Target, the bacterial lipopolysaccharide export ATP-binding protein LptB: MSGTALSIRGLTKRFGGLTAVDHVDLDLVSGKLNAIIGPNGAGKTTLFNLISGIIRADEGAVLFEGKDVAQAKPHQIVAAGISRTLQIKSVFSGLSVEDNLRIAVFAHNKTFSFLRPARGFRSVTERVDELLEIVGLTRLRHRLAGTISYGDLALLELGIALANDPKLLLLDEPICGMSPNETEKTVAKIQDLAGRMNVVLIEHDMEVVFAIADDVTVMANGKVLARGKPKDIAANQEVQDVYLGAPEGDL

Starting binder, a nanobody (VHH) of 125 residues: QVQLVESGGGVVQPGRSLRLSCAASGSTDDIELMGWYRQAPGKQRELVASIFVEGDYTNYADSVKGRFTISRDNSKNTMYLQMNSLKPEDTAVYYCYALVYDDDVDDILPLVQYWGQGTQVTVSS

In silico complex, binder last:
């Protein structure tokens, strides 16, 4: 097998006269923590929206396990094994932490089809208990999701994305807005998950990404600007120029 | 489409009981969860109780635990809320709620929310 978790070929998305993702070619490495970084407006979120089926590409392909999923609907992409932290809906703030996880497990297991109602319920309960343990929210299981801290809400979103045992997990700015303690806890969970499945994250803050990522892709103006190991990206002058906006007289 | 119709609201004295009903009709086979929310004047809508259609798992807000009981009659697609030992603080419009699976929704959680029209519960001394 190649070492490729996801293969993106000529992927393009336009919004009117703006080309938000512009003929992107990218292979995301299997068995490694992949990061995609870049300044605001670089096309990172649009790229994740294309991969997760939230929007449809105008051109190109997204190859996952030999199948092009670029035109698939979100639930088909989830069924194929690609999950993402929430981007369309908030968690159900009026339901408990555990009920949010239970809903996600039911929705992904398709237990609504009446194929396995009683056994599905017991298996659903065991899966919810497992997810609570994985994300470290067992103590908060009865709390309403709208009452927990921002960092714990991010862990709940992670648990929802894990509900169907994904093969590839997409994390959209998973540490944005966190305290140092929340960041440390969340980063440890991300690293643990990266040891068990393929993980790709987007962030715009280079320091945390460089500490944990194995492979870094930099986007600018809807295109891939550079790719490499964290040390090589940190030393890349074109990357520095994009983040600083040039001129860079302080070097 | 799912339609939810509440009944059983009214005016009662503190310490008394009421029983709310919510009848579901339409495409009810895909309902995953039903529940009751309430909204007091000037406050946000809050969960009161929920029940999963498959199995007997229920969940209650802390403020109503031990006083309220949610139940379901699967044969009639009807959900009930038995409200005992009512307090003035329980005064609110009570809404029936359902989460329904719909695989035509472009979302990683293909669920659609449905709400009833609401029924007034007033607990006054």
């Amino acid at each position: 097998m190649s070492g490729t978790a996801l293969s993106i070929r000529g992927l393009t998305k336009r919004f009117g006269g703006l080309t938000a993702v512009d003929h992107v070619d990218l292979d995301l490495v299997s068995g490694k923590l992949n990061a995609i970084i870049g300044p605001n407006g670089a096309g990172k979120t649009t790229l994740f929206n294309l991969i997760s089926g939230i929007i449809r590409a105008d051109e190109g392909a997204v190859l996952f396990e030999g199948k092009d999923v670029a035109q698939a609907k979100p639930h088909q992409i989830v069924a194929a094994g690609i999950s993402r932290t929430l981007q369309i809906k908030s968690v159900f703030s009026g339901l408990s932490v555990e009920d949010n996880l239970r809903i996600a497990v039911f929705a992904h297991n398709k237990t609504f089809s009446f194929l396995r109602p009683a056994r599905g319920f017991r298996s659903v309960t065991e899966r919810v208990d497992e997810l609570l343990e994985i994300v470290g929210l067992t103590r908060l299981r009865h709390r309403l999701a709208g009452t927990i801290s921002y960092g714990d809400l991010a862990l709940l979103e992670l648990g929802i994305a894990l509900a169907n045992d994904p093969k590839l997990l997409l994390l959209d700015e998973p540490i944005c807005g966190m305290s140092p303690n929340e960041t440390e806890k969340t980063v440890a969970k991300i690293q643990d998950l990266a040891g068990r499945m393929n993980v790709v994250l987007i962030e715009h803050d280079m320091e945390v990404v460089f500490a944990i990522a194995d492979d870094v892709t930099v986007m600018a103006n809807g295109k891939v600007l550079a790719r490499g190991k964290p040390k090589d990206i940190a030393a890349n002058q074109e990357v520095q120029d994009v983040y600083l906006g040039a001129p860079e007289g302080d070097l | 489409q799912v339609q939810l119709v509440e009944s059983g609201g009214g005016v009662v004295q503190p310490g008394r009981s009421l029983r709310l009903s919510c009848a579901a009709s339409g495409s009810t086979d895909d309902i995953e969860l039903m529940g009751w929310y309430r909204q007091a004047p000037g406050k946000q809508r809050e969960l009161v109780a929920s029940i999963f259609v498959e199995g007997d798992y229920t969940n209650y807000a802390d403020s109503v635990k031990g006083r309220f009981t949610i139940s379901r009659d699967n044969s009639k697609n009807t959900m009930y809320l038995q409200m005992n030992s009512l307090k003035p603080e329980d005064t609110a419009v009570y809404y029936c709620y359902a989460l329904v699976y719909d695989d035509d929704v472009d979302d990683i959680l293909p669920l659609v929310q449905y709400w009833g029209q609401g029924t007034q519960v007033t607990v006054s001394s």

The site on LptB combined helical and loop surfaces. The helices contributed P74, H75 and V78, a stretch from D99 to T111 that included R102, I103, A104, F106, A107 and K110, and the more distant T125, I160 and N164. The loops supplied K73, Q87, I88, K89, F92, G94 and L95.

All structures and outcomes here were model-based predictions, and none was tested experimentally. Each mutant was compared with its parent, the best design up to that point. Residues are numbered sequentially along each chain, without an antibody numbering scheme.

## Mutant 1: F52R+G55A+D106W

The binder's F52 and G55 lay in CDR2 and its D106 in CDR3. The starting design could not be placed reliably on LptB, so none had known partners. Binding after F52R+G55A+D106W was predicted to be weaker.

The mutant could not be placed reliably either, leaving no contacts to explain the result and no way to separate the substitutions. The starting design remained the parent.

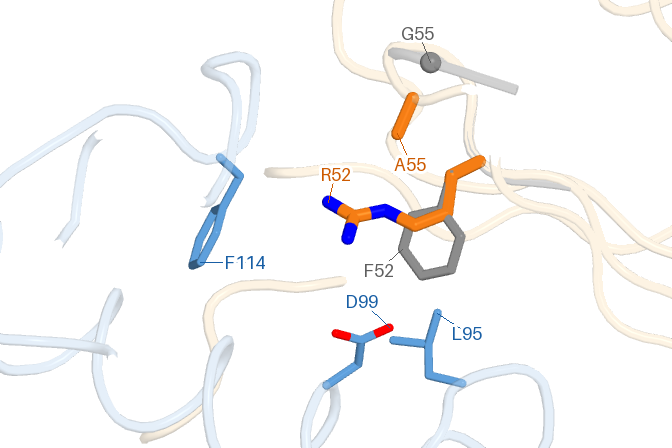
F52R and G55A near target L95, D99 and F114, with the old binder laid onto the new pose, old side chains in gray, new ones in orange and target residues in blue. Here and below, any dashes link polar atoms that lie close in one sampled model; the text follows the consensus of the predictions, so the two can differ.

## Mutant 2: I108P

The binder's I108, in CDR3, likewise had no assignable contacts. With I108P, predicted affinity for the target improved.

The model now settled on a binding position, with P108 resting against the target's P74. Proline restricts the backbone, so it may have steadied the long CDR3 while offering a small nonpolar surface to the target's own proline ring. I108P was carried forward.

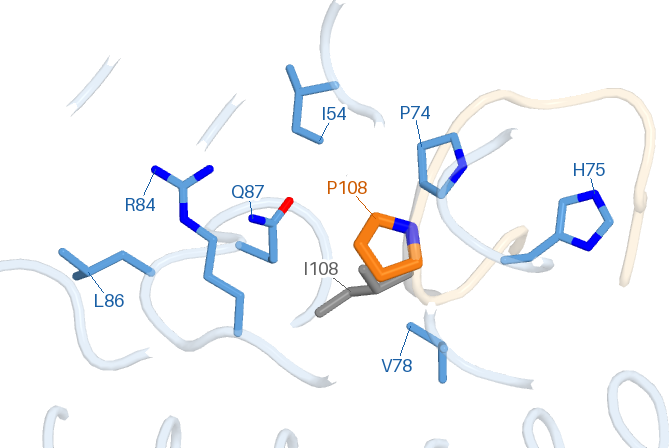
I108P among target residues including P74, H75, L86 and Q87.

## Mutant 3: V105D

V105D replaced a CDR3 valine that only grazed the target's H75. The predicted outcome for binding was a steep decline.

The complex no longer had a dependable arrangement. So marginal a contact hardly explained this, but the binder's sequence offered a clue: V105 interrupted a run of aspartates from D102 to D107. Another negative charge there may have distorted the loop through repulsion. The parent kept its valine.

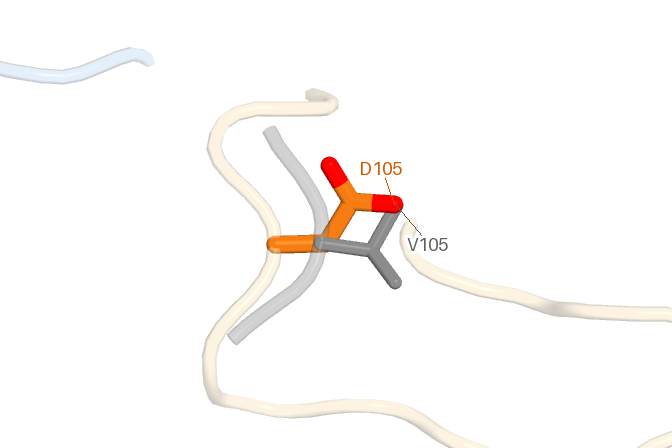
V105D, with no target residue close enough to be drawn.

## Mutant 4: E32I

In CDR1, the binder's E32 lay against the target's K110 and formed a salt bridge with it. Binding after E32I was predicted to be much stronger.

I32 sat against the target's F106 and A107. Elsewhere, the binder's Y101 gained contact with A107, D103 with H75 and L109 with L86, while its D30 lost a salt bridge to K110 and Y37 lost a hydrogen bond to the G94 backbone.

Exposed salt bridges often contribute little, because water competes for both charges. Covering a hydrophobic patch on the helix was probably worth more than the polar contacts given up. E32I joined I108P in the parent.

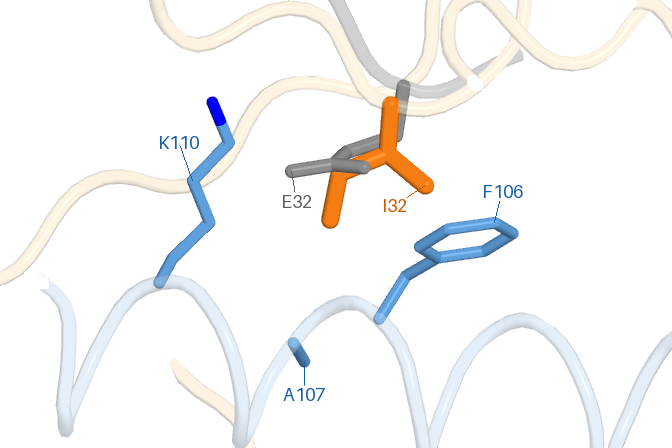
E32I beside target F106, A107 and K110.

## Mutant 5: V105D

V105D was now made in the parent carrying I32, where the binder's V105 still just brushed the target's H75. Predicted affinity worsened sharply.

D105 found no lasting partner, and contacts were lost between binder D103 and target H75 and between binder L109 and target A104. These losses on either side of the substitution fitted the idea that extra charge disturbed CDR3. A residue could evidently matter while making little contact itself. The substitution was dropped.

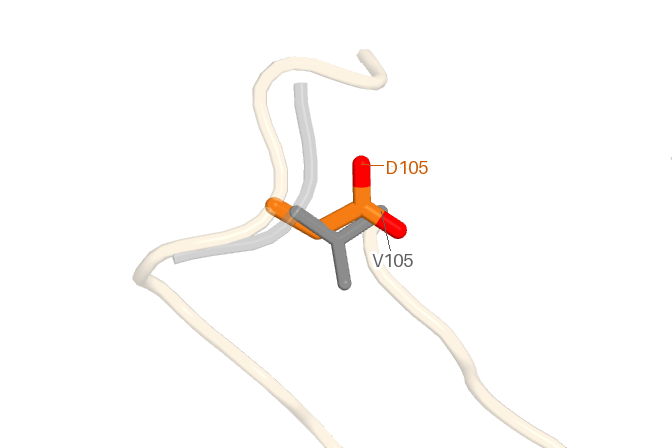
V105D in the I32 background, with no target residue near enough to show.

## Mutant 6: Y57W+P110G+Q113D

The binder's Y57, in CDR2, leaned on the target's R102. In CDR3, P110 lay against H75 and Q113 skimmed F92. For Y57W+P110G+Q113D, the computed outcome for binding was an improvement.

W57 kept R102 and also reached F106, D113 formed a salt bridge with the target's K89, and G110 retained only faint contact with H75. The binder's D30 regained its salt bridge to K110, L33 met I103 and L47 met G94. Meanwhile Y101 left A107, and both P108 and L109 left L86.

The larger indole ring plausibly suited a surface made of an arginine and a phenylalanine, the aspartate complemented a lysine, and glycine may have let the loop resettle. None was tried alone, so the credit could not be divided. All three were carried forward.

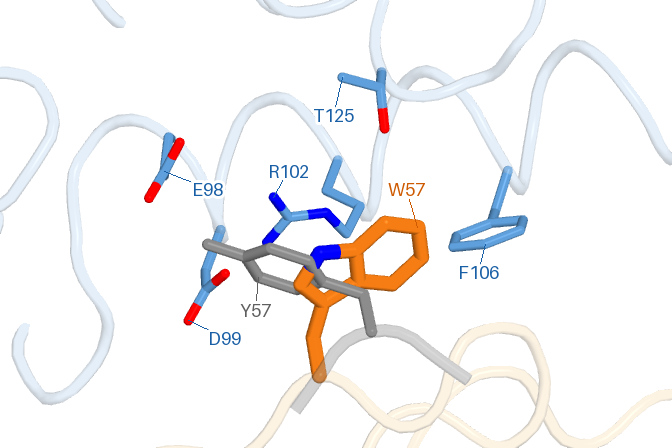
Y57W with target E98, D99, R102, F106 and T125.

## Mutant 7: I32L

The binder's I32 covered the target's F106 and A107. Binding after I32L was predicted to be about the same.

L32 held both contacts and extended to K110. The patch apparently needed a nonpolar side chain of this size and cared little where it branched. With no clear gain, the parent retained I32.

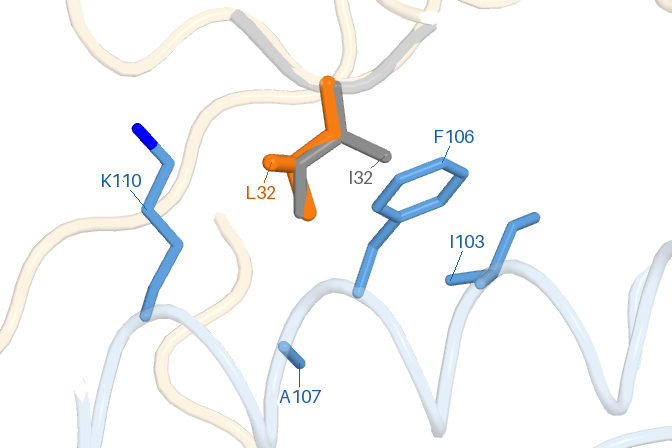
I32L facing target I103, F106, A107 and K110.

## Mutant 8: Y101F

The binder's Y101, in CDR3, nestled against the target's H75, K110 and T111 and hydrogen-bonded to H75 and T111. With Y101F, modelled affinity was essentially maintained.

F101 touched the same residues without the hydrogen bonds. This suggested that the ring did most of the work, and that the hydroxyl's bonds roughly repaid the cost of taking it out of water. Y101 stayed in the parent.

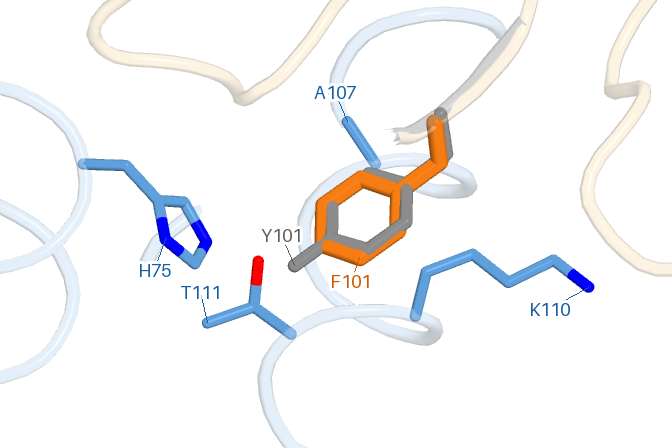
Y101F next to target H75, A107, K110 and T111.

## Mutant 9: D29E+L99I+L111M

The binder's D29, in CDR1, made a backbone hydrogen bond with the target's K110. In CDR3, L99 contacted F92 and I103, and L111 contacted A107. The predicted outcome of D29E+L99I+L111M was a decline in binding.

E29 and I99 preserved the old contacts, M111 spread onto F92 and I103 as well as A107, and the binder's Y101 picked up A107. However, its L33 came away from I103, and N59 lost both a hydrogen bond to the G94 backbone and contact with L95.

Reshaping side chains around F92 and I103 may have nudged the binder off the neighbouring loop, though no single substitution could be blamed. The parent was unchanged.

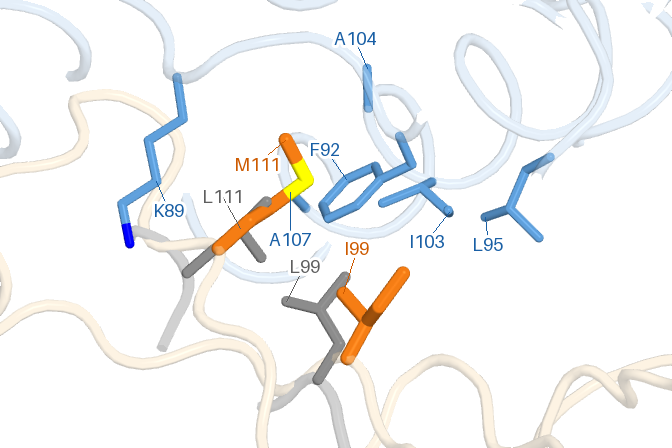
L111M and L99I near target residues including F92, I103 and A107.

## Mutant 10: D29S+D30R+L111Y

The binder's D29 and D30 both engaged the target's K110, through a backbone hydrogen bond and a salt bridge respectively, while L111 rested on A107. Binding after D29S+D30R+L111Y was predicted to be far weaker.

S29 had no persistent contact, and R30 scarcely reached K110. Y111 covered F92, I103 and A107, and the binder's W57 gained F121, but its D106 lost P74 and P108 lost Q87.

Removing negative charge and placing an arginine near a lysine was probably unfavorable, and the bulky tyrosine may have displaced CDR3. These effects could not be separated. As with methionine, wider contact at position 111 came without a better design, and the mutant was discarded.

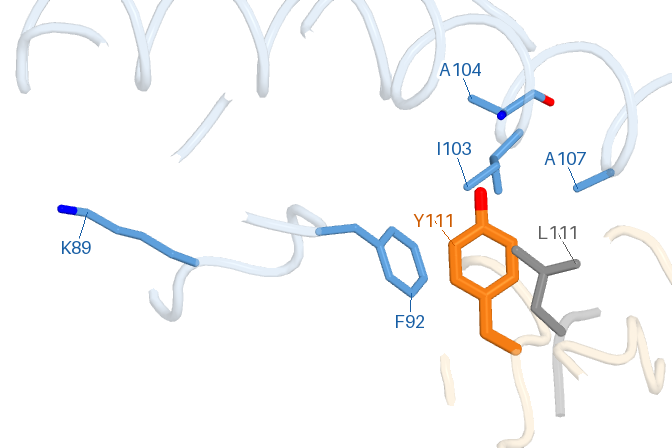
L111Y with target K89, F92, I103, A104 and A107.

## Mutant 11: Y101Q

Y101Q replaced the binder tyrosine that lay against the target's H75, K110 and T111 and hydrogen-bonded to H75 and T111. Computed affinity worsened.

Q101 still touched K110 and bonded to T111, but no longer reached H75. The binder's D29 and D30 lost their bonds to K110, and L111 left A107, although I32 gained K110 and L109 gained A107. Set beside Y101F, this implied that a hydrogen bond could not stand in for the ring. The parent kept tyrosine.

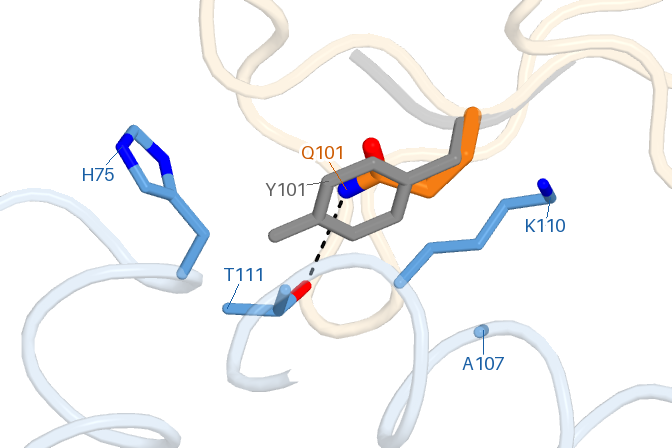
Y101Q beside target H75, A107, K110 and T111.

## Mutant 12: Y101G

Y101G removed the whole side chain from the binder's contact with target H75, K110 and T111. The modelled outcome for binding was a decline.

G101 made no stable contact, and the salt bridge from the binder's D30 to K110 disappeared. New contacts from binder I32 to K110 and L109 to I160 did not compensate. Glycine probably left the ring's space empty and loosened the loop. It was not retained.

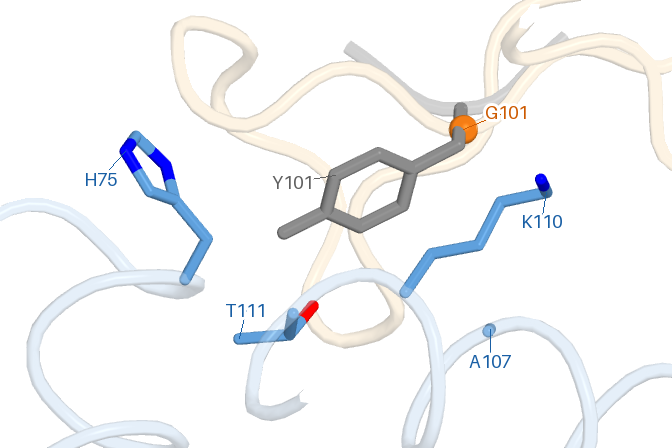
Y101G with target H75, A107, K110 and T111.

## Mutant 13: Y101H

Y101H exchanged the binder's tyrosine, with its contacts to target H75, K110 and T111, for a smaller, more polar ring. Binding after this substitution was predicted to be roughly unchanged.

H101 lay against A107, K110 and T111 and hydrogen-bonded to T111. Neither the loss of H75 nor that of the binder's D30 salt bridge to K110 carried an evident net cost. Across the series, tyrosine, phenylalanine and histidine served similarly while glutamine and glycine fell short, pointing to a flat aromatic ring as the useful feature. The parent again stayed as it was.

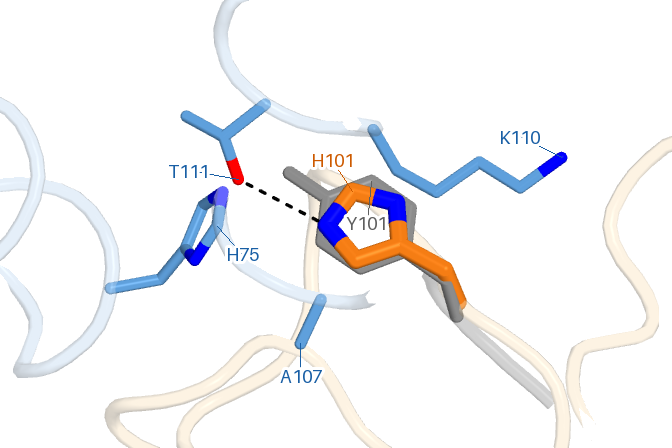
Y101H near target H75, A107, K110 and T111.

## Mutant 14: F52L

The binder's F52, in CDR2, spanned the target's D99, R102, I103 and F106. With F52L, predicted affinity worsened.

L52 kept R102 and F106 but lost D99 and I103. Leucine was still hydrophobic, yet it probably lacked the breadth to cover successive turns of the helix as the phenyl ring had. F52 was kept.

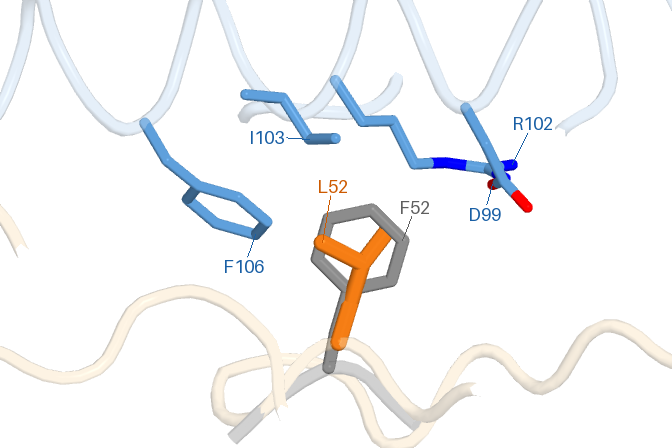
F52L against target D99, R102, I103 and F106.

## Mutant 15: F52I+N59D+L109P

The binder's F52 lay across target D99, R102, I103 and F106. Its N59, also in CDR2, hydrogen-bonded to the G94 backbone and touched L95, and L109 in CDR3 sat against A104. For F52I+N59D+L109P, the predicted outcome was a large decline in binding.

The model could no longer position the binder reliably, so no new contacts could be read. Isoleucine may have shared leucine's shortcoming, aspartate lacked asparagine's side-chain hydrogen-bond donor, and a proline directly after P108 may have bent CDR3 unfavorably. Their individual shares were unknown, and none was carried forward.

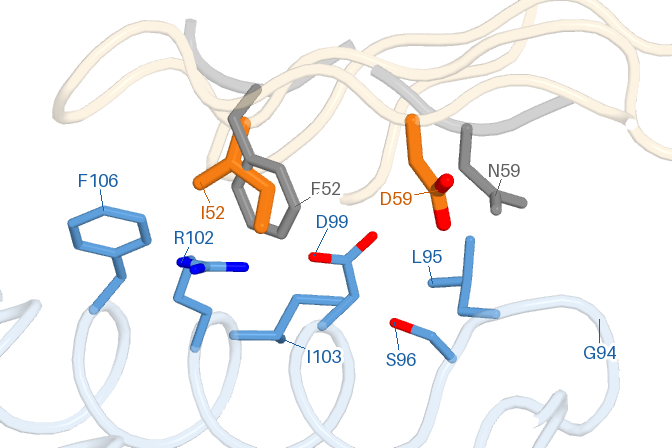
F52I and N59D near target residues including G94, L95, R102, I103 and F106.

## The design and its target

The best design was mutant 6, which carried E32I+Y57W+I108P+P110G+Q113D relative to the start. It had a confidently modelled interface and was predicted to bind far better than the starting nanobody.

Final sequence: QVQLVESGGGVVQPGRSLRLSCAASGSTDDIILMGWYRQAPGKQRELVASIFVEGDWTNYADSVKGRFTISRDNSKNTMYLQMNSLKPEDTAVYYCYALVYDDDVDDPLGLVDYWGQGTQVTVSS

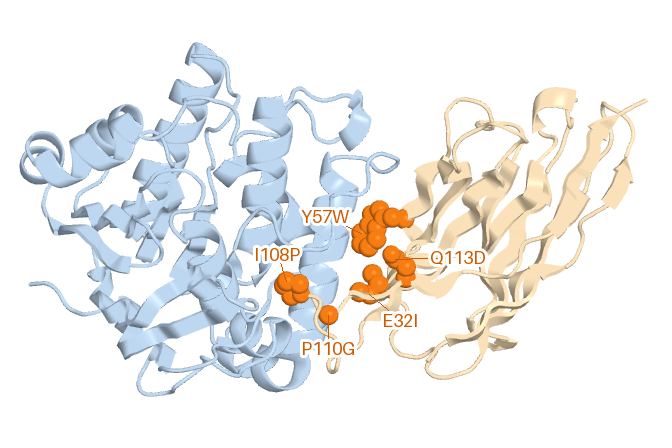
The whole final complex, with the target in pale blue, the binder in pale orange and the side chains that differ from the start as orange spheres.

The predictions favored, above all, covering the target's helical face from R102 to A107 with nonpolar and aromatic side chains. That meant isoleucine or leucine at binder position 32 against F106 and A107, phenylalanine at 52 across the helix, and an aromatic ring at 101 beside K110 and T111. Proline was favored at 108, next to the target's P74. The binder's L33, L99, L109 and L111 completed the hydrophobic surface, while L47 and N59 met the target loop at G94 and L95.

Around this core, the preferred design paired binder D30, D104 and D113 with target K110, K73 and K89, although the D30 bridge appeared dispensable. W57, G110 and D113 were supported only as a group.

The predictions argued against glutamate at 32, aspartate at 105 within the already acidic CDR3, and giving up the ring at 52 or 101. With less certainty, because the substitutions came in combination, they also disfavored positive charge facing the target's K110, longer or bulkier residues at 111, and changes to N59 or L109.